# Designing an antibody against a bacterial monooxygenase

The target is an antibiotic biosynthesis monooxygenase from Desulfobacterales, possibly one domain of it.

Target sequence: MTMNTIPEKRLEIQQTLLSMIEPTVKKAGCLSFGVFCDIENANRFSLLGEWKTRQYLNRHLSSQEFGVLLGTKALLCEPLEIQIYTVSHLEGMTAIKKIRNKAGSAAVPNADSRR

The site combines a helical face, an adjacent strand and its flanking loops. The binder is an antibody Fv.

Starting design: VH: QVQLVQSGAEVKKPGSSVKVSCKASGGIFRNFVISWVRQAPGQGLEWMGWILPINDMTNYAQKFQGRVIITADESSNTAYMELNSLKSEDTAVYYCAKILREGGGILISPGFLILDIWGQGTMVTVSS VL: DIVLTQTPLSLPVSLGDQASISCRSSQSLQHNRQLNLVHWYLQKPGQSPKLLIYKTSNRFSGVPDRFSGSGSGTDFTLKISRVEAEDLGVYFCSQGSASLTLTFGAGTKLELK

A model of the two together, with the target as the first chain:
């Protein structure tokens, strides 16, 4: 989910986003959740969430907390952008080491949430 | 290469305020997250709050809410912690520390408070 | 608020000993991998704390491989395979909360017998 805030409303959006972290991470099936702050545009925020199953995500999307996020659209200068991904496979550093054919080769991609 | 240098020791009377500075060098200050931690003599570490200088986003420990103000000045690469209504129990060494950043962005999430670089500490003594 | 319980509070050792320090968390959100992480710091006498281990098991830059961290859920351990004189001091564990706050354990003093 990506938000482009009206500059005069940035503080209100920031407070709303911070207030969402605790109730969201406490939900069953929430594996991770956070607010990404764009260093090149102080008015742009992204929410990244990771859910164990689509069923858990759907419960979140129909929650009152998510309804509050949808209500922020009046504070945005562009439409709210949401994308949902289904992750079929997750690999880590072990897969990179196998590809490079050497234990301890340390070219690790910076892999964040699958939203 | 990143260094945090704090202001000197202070002696204060009860009821007054103190403002401790933390000057950063060797990185891009607006991209840091600066946290403040204190330690009373012979005691453990107590987290006070953090600030993100790029947008002045802050969070404070409940114990200090209403008494602590954390600010940042990008032009001087300096963060500040102001503690008001001082009591003798506020006698402590005050540390600033930056958050470890793994990656190209600033992610505010549970567990992000990993303090990799610490300032030298500032002793604040509150006595009559 | 999170409570981190460190044991022991004091750990007398001889140089060359293996040392083990425990940190137990009151935070029980085992489904969330951001909340099941503990960090370890060493504070030597007269110095600022220094990061040793982050995210339970990752050694910070410059930390010798005789230090290792492990754990999951609510129980976490820091081990030193062979204690050296430079390892003496107070060890703190820390953990972040869902409300973006930080808590430290009370500390474990590693000292010579």
């Amino acid at each position: 989910m990506t938000m482009n805030t009206i500059p005069e409303k940035r503080l209100e959006i920031q407070q709303t986003l911070l207030s969402m972290i605790e109730p969201t991470v406490k939900k069953a099936g929430c594996l991770s959740f956070g607010v990404f702050c764009d260093i090149e545009n102080a008015n742009r925020f992204s929410l990244l969430g990771e859910w164990k199953t689509r069923q858990y995500l759907n419960r979140h999307l129909s929650s009152q907390e998510f309804g509050v996020l949808l209500g922020t659209k009046a504070l945005l200068c562009e439409p709210l952008e949401i994308q949902i991904y289904t992750v079929s496979h997750l690999e880590g550093m072990t897969a990179i080491k196998k590809i490079r054919n050497k234990a301890g080769s340390a070219a690790v991609p910076n892999a964040d949430s699958r939203r | 290469q990143v260094q945090l240098v704090q202001s000197g020791a202070e002696v204060k009377k009860p009821g007054s305020s103190v403002k401790v500075s933390c000057k950063a060098s060797g990185g891009i200050f607006r991209n840091f997250v600066i946290s403040w931690v204190r330690q009373a003599p012979g005691q453990g570490l107590e987290w006070m709050g953090w600030i993100l200088p790029i947008n002045d986003m802050t969070n404070y420990a409940q114990k200090f809410q209403g008494r602590v103000i954390i600010t940042a000045d990008e032009s001087s690469n300096t963060a500040y912690m102001e503690l008001n209504s001082l009591k003798s129990e506020d006698t402590a060494v005050y540390y600033c520390a930056k958050i470890l950043r793994e990656g190209g962005g600033i992610l505010i999430s549970p567990g992000f408070l990993i303090l990799d670089i610490w300032g030298q500490g500032t002793m604040v003594t509150v006595s009559s | 608020d999170i409570v981190l319980t460190q044991t022991p509070l004091s750990l007398p050792v001889s140089l060359g000993d293996q040392a083990s320090i425990s940190c137990r968390s009151s935070q029980s959100l085992q489904h969330n991998r951001q909340l099941n992480l503990v960090h370890w710091y060493l504070q030597k006498p007269g110095q600022s704390p220094k990061l040793l281990i982050y995210k339970t098991s990752n050694r910070f830059s410059g930390v010798p491989d005789r230090f290792s961290g492990s754990g999951s859920g609510t129980d976490f351990t820091l081990k030193i395979s062979r204690v050296e004189a430079e390892d003496l001091g107070v060890y703190f564990c820390s953990q972040g909360s869902a409300s973006l706050t930080l808590t430290f354990g009370a500390g474990t003093k590693l000292e010579l017998k």

Binder residues are marked HC (heavy chain) or LC (light chain); unmarked residues are the target's. Numbering is sequential along each chain. Every structure and binding outcome here is computed, not measured. Each trial modifies the incumbent, the best design so far.

## HC I108L and LC A98G

Does the binder bind better with HC I108L and LC A98G?

Prediction: No, about the same. In CDR-H3, leucine keeps isoleucine's backbone hydrogen bond with V35 and also touches C37. In CDR-L3, glycine trades alanine's packing against E22 for a backbone bond with it. The incumbent stays.

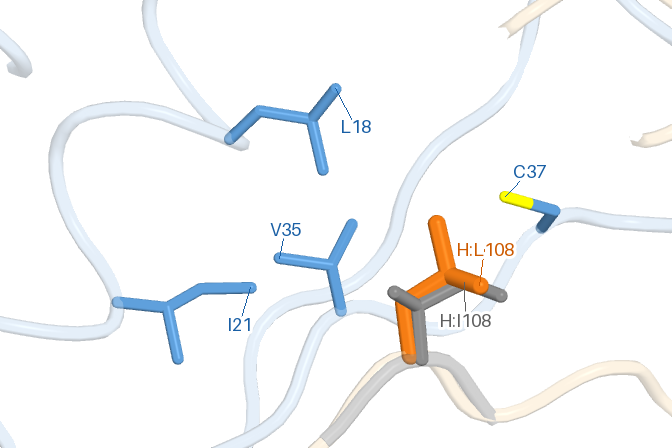
HC I108L near target L18, I21, V35 and C37, with the old side chain gray, the new orange and the target blue. These views use one predicted model apiece and draw its polar contacts as dashes; the description keeps to bonds found in a majority of the models.

## HC G103N

What is the expected affinity change for HC G103N?

Prediction: None to speak of. Neither residue at this CDR-H3 position holds a lasting target contact, and the change is dropped.

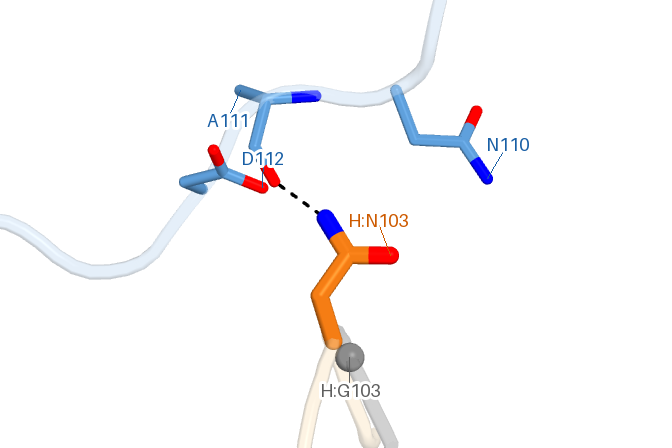
HC G103N with target N110, A111 and D112.

## HC S109P, HC P110N, LC L29H and LC L35I

Would HC S109P, HC P110N, LC L29H and LC L35I help or hurt the interaction?

Prediction: Hurt, badly. Originally, CDR-H3's HC S109 grazes F33 and G34, and HC P110 rests against I21 and V25. CDR-L1's LC L29 and LC L35 meet K26 and V25, respectively. The variant cannot be placed reliably and is discarded. Moving a proline may distort CDR-H3, but no single change can be blamed.

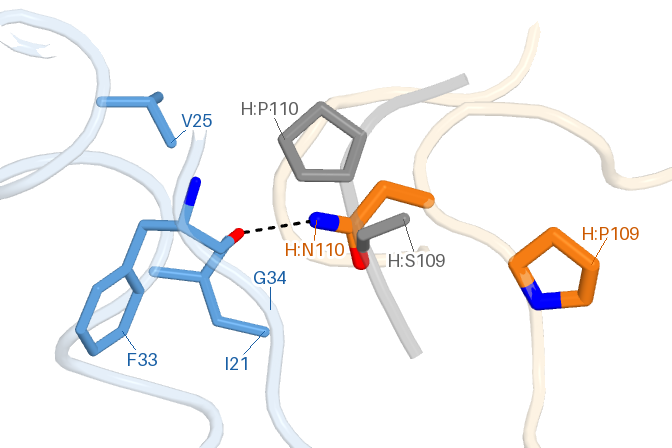
HC P110N and HC S109P with target I21, V25, F33 and G34.

## HC E102Q

After HC E102Q, does the binder attach better?

Prediction: No, about as before. This removes a CDR-H3 charge, but neither side chain steadily engages the target. Glutamate stays.

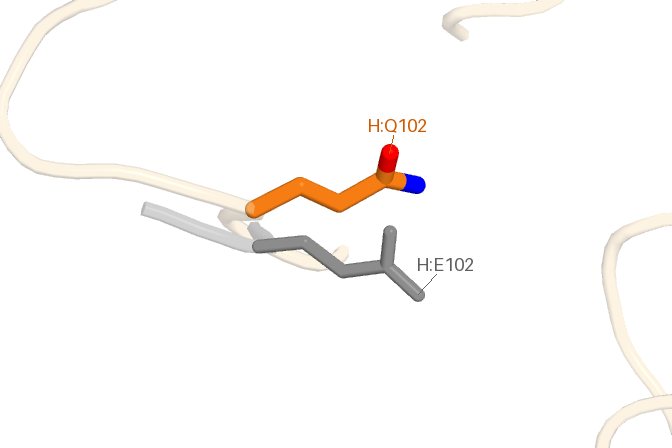
HC E102Q, with no target residue close enough to draw.

## HC G105L and LC S99K

Does the binder bind better with HC G105L and LC S99K?

Prediction: Yes, better. In CDR-H3, leucine lies against F36, which glycine only brushes. In CDR-L3, lysine likewise firms up serine's faint contact with E22. Longer side chains plausibly fill unused space, though their contributions cannot be separated. Both join the incumbent.

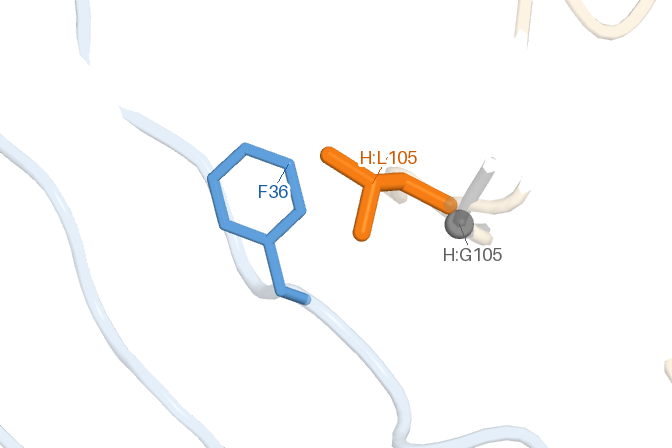
HC G105L with target F36.

## HC L107Y

What is the expected affinity change for HC L107Y?

Prediction: An increase. Leucine in CDR-H3 touches G34 and F36. Tyrosine keeps those contacts, adds V35 and hydrogen-bonds to the G34 backbone. A broad ring with a polar tip appears to suit this strand, and it is carried forward.

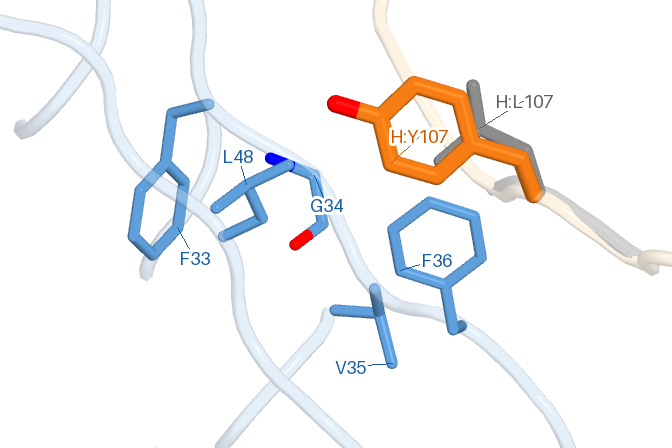
HC L107Y with target F33, G34, V35, F36 and L48.

## HC I54V and LC H31W

Would HC I54V and LC H31W help or hurt?

Prediction: Neither, really. The shorter valine loosens CDR-H2's contact with I39. In CDR-L1, tryptophan exchanges histidine's bonds to the V25 and K27 backbones for packing against A28, G29, K52 and Y56, while LC N32 loses its bond to C30. Gains and losses may cancel; neither change is kept.

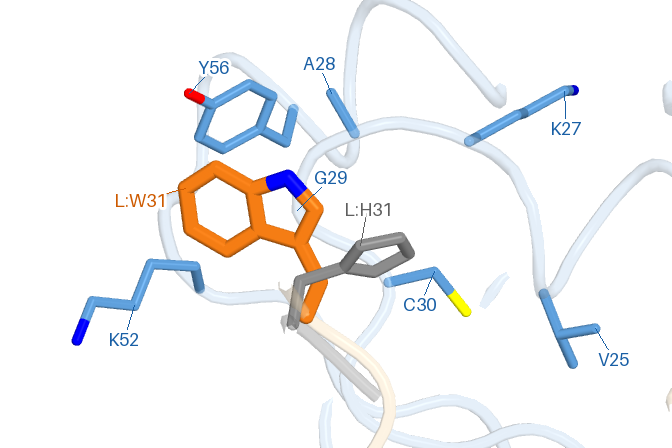
LC H31W with target V25, K27, A28, G29, C30, K52 and Y56.

## HC N31Y, HC G104K, HC I108Y and LC H31M

After HC N31Y, HC G104K, HC I108Y and LC H31M, does the binder attach better?

Prediction: Yes, it attaches better. In CDR-H1, HC Y31 retains asparagine's I39 contact, bonds to that backbone and reaches A42. In CDR-H3, where glycine merely skims I39, HC K104 forms a backbone bond with it and a salt bridge with E40. HC Y108 keeps the V35 bond and adds packing against L18. LC M31 gives up histidine's hydrogen bonds to lie against G29, L31 and K52. All are kept, with the credit undivided.

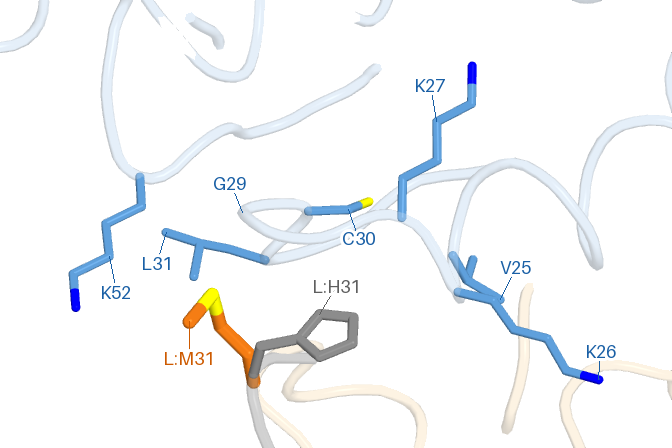
LC H31M with target V25, K26, K27, G29, C30, L31 and K52.

## HC N55S, HC K104G, HC Y107M and HC Y108L

Does the binder bind better with HC N55S, HC K104G, HC Y107M and HC Y108L?

Prediction: No, far worse. In CDR-H2, serine loses asparagine's L11 contact and Q14 hydrogen bond. In CDR-H3, glycine forfeits the I39 bond and E40 salt bridge, methionine loses the V35 contact, and leucine no longer reaches L18. The losses probably add up, and the incumbent stands.

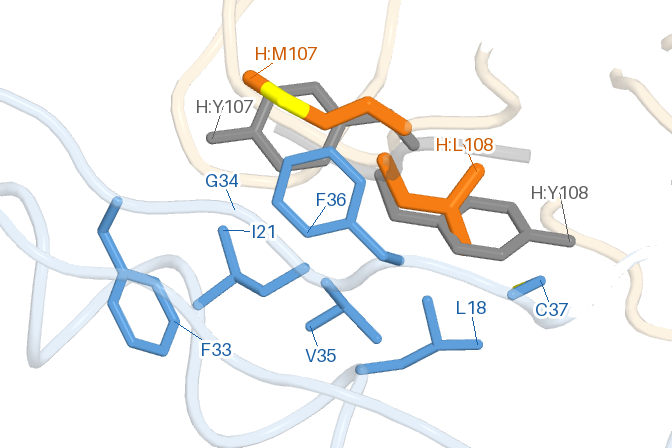
HC Y108L and HC Y107M with target L18, I21 and F33 through C37.

## HC N55G and LC N32W

What is the expected affinity change for HC N55G and LC N32W?

Prediction: A decrease. Glycine also gives up the Q14 bond. In CDR-L1, asparagine nestles against V25 and L31 with a backbone bond to C30, whereas tryptophan only grazes C30 and L31. Its bulk may displace the loop, since LC M31 loses contacts too. Both changes are dropped.

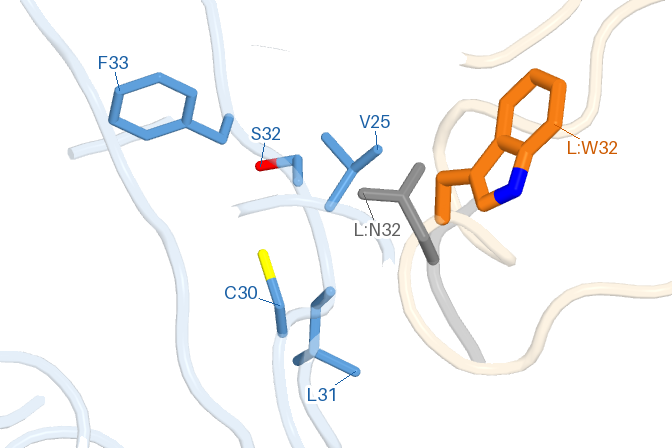
LC N32W with target V25 and C30 through F33.

## HC L52P

Would HC L52P help or hurt?

Prediction: Help. This CDR-H2 leucine scarcely reaches Q14, and proline has no stable contact, so the effect seems indirect. HC R30 leaves the like-charged R10 for a salt bridge with E40, to which HC Y31 now hydrogen-bonds. Proline may reposition the neighboring loops, and it joins the incumbent.

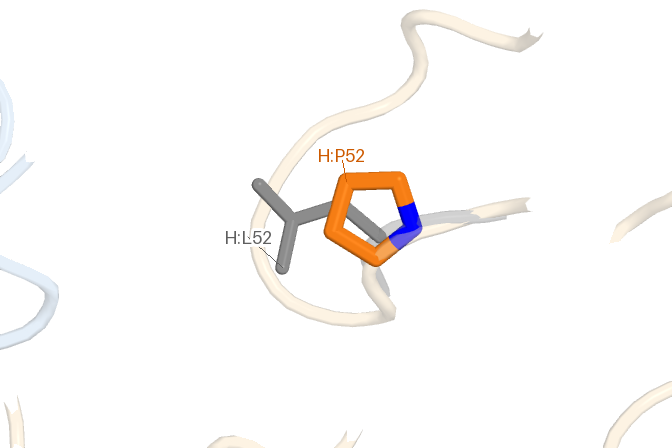
HC L52P, with the old binder overlaid on the new pose and no target residue close enough to draw.

## HC I106M and HC Y107F

After HC I106M and HC Y107F, does the binder attach better?

Prediction: No, it attaches less well. In CDR-H3, methionine keeps the C37 backbone bond but loses isoleucine's I39 contact. Phenylalanine packs like tyrosine but lacks the hydroxyl, and the G34 bond disappears. HC R30 and HC Y31 also release E40, although HC K104 pairs with it. Either change could be responsible; neither stays.

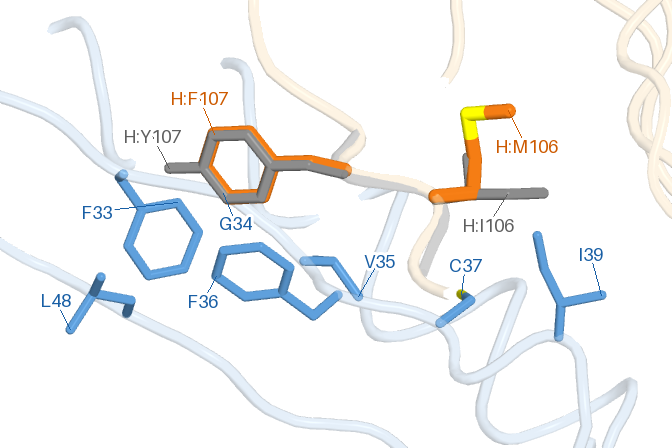
HC Y107F and HC I106M with target F33 through C37, I39 and L48.

## HC Y107L and LC M31H

Does the binder bind better with HC Y107L and LC M31H?

Prediction: No, worse. Both restore starting residues. Leucine loses the G34 bond and V35 contact, while histidine regains its bonds to V25 and K27 in place of methionine's packing. Tyrosine's earlier solo gain suggests its removal contributes. The incumbent is retained.

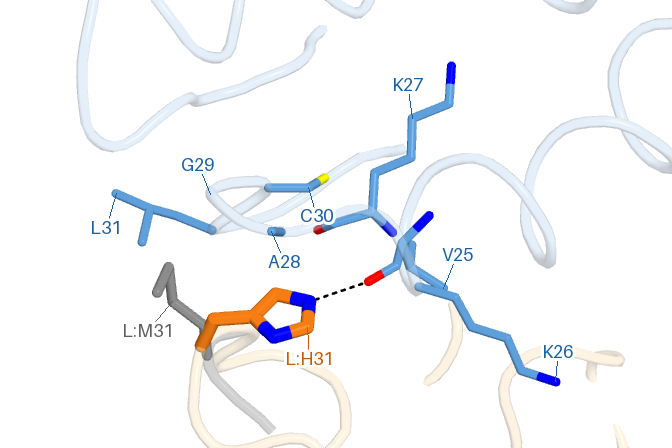
LC M31H with target V25 through L31.

## LC N32L

What is the expected affinity change for LC N32L?

Prediction: A decrease. Leucine touches V25 but loses asparagine's L31 contact and C30 backbone bond. As with tryptophan, a hydrophobic replacement seems to seat CDR-L1 less well. The bond alone may not explain it, since the LC H31W variant loses a C30 bond without a net predicted cost. Asparagine stays.

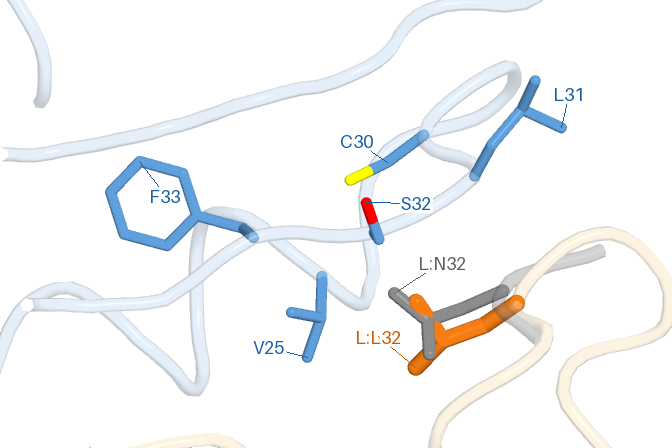
LC N32L with target V25 and C30 through F33.

## HC R30Y

Would HC R30Y help or hurt?

Prediction: Hurt. Tyrosine in CDR-H1 finds no steady partner, the E40 salt bridge vanishes, and HC K104 loses its current salt bridge with D38. This acidic patch apparently prefers positive charge, so arginine stays.

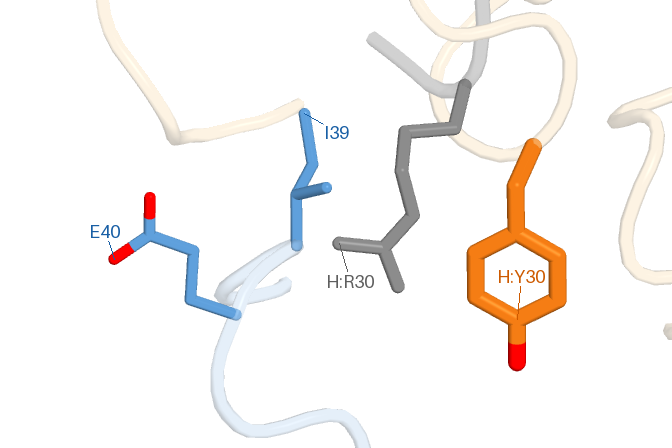
HC R30Y with target I39 and E40.

## The best design

The best design carries HC N31Y, HC L52P, HC G104K, HC G105L, HC L107Y, HC I108Y, LC H31M and LC S99K. It is predicted to bind far better than the start, with moderate confidence in the modelled interface.

Final design: VH: QVQLVQSGAEVKKPGSSVKVSCKASGGIFRYFVISWVRQAPGQGLEWMGWIPPINDMTNYAQKFQGRVIITADESSNTAYMELNSLKSEDTAVYYCAKILREGKLIYYSPGFLILDIWGQGTMVTVSS VL: DIVLTQTPLSLPVSLGDQASISCRSSQSLQMNRQLNLVHWYLQKPGQSPKLLIYKTSNRFSGVPDRFSGSGSGTDFTLKISRVEAEDLGVYFCSQGSAKLTLTFGAGTKLELK

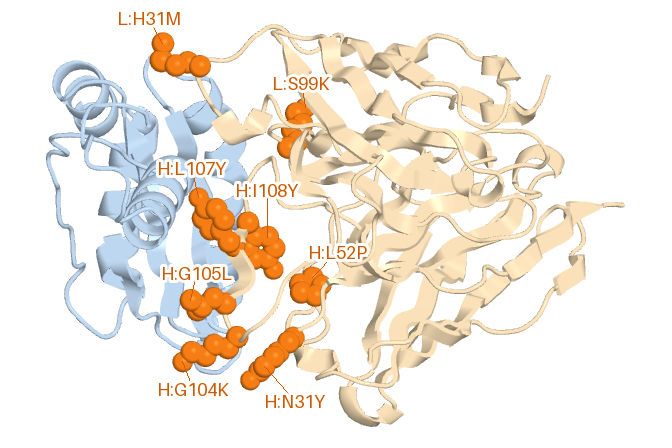
The final complex, target pale blue and binder pale orange, with changed side chains as orange spheres.

## What this target wants

The predictions favor a CDR-H3 that follows the target's strand, with backbone bonds from HC I106 to C37 and HC Y108 to V35. Large side chains cover the surroundings: HC L105 at F36, HC Y108 at L18, and HC P110 at I21 and V25. Tyrosine at HC 107, combining packing with a hydrogen bond, has the clearest support.

At D38 and E40, they favor positive HC R30 and HC K104, supported by HC Y31 and, indirectly, HC P52. On the light chain, they favor small, polar LC N32 beside C30, while LC R33 pairs with E50. LC M31 and LC K99 add packing, but their benefit is seen only alongside other changes.

The predictions argue against hydrophobic replacements at LC 32, removing the charge at HC 30, and stripping CDR-H3 of its tyrosines and lysine together. Moving the HC 110 proline looks risky, while the changes tried at noncontacting HC 102 and HC 103 offer no expected gain.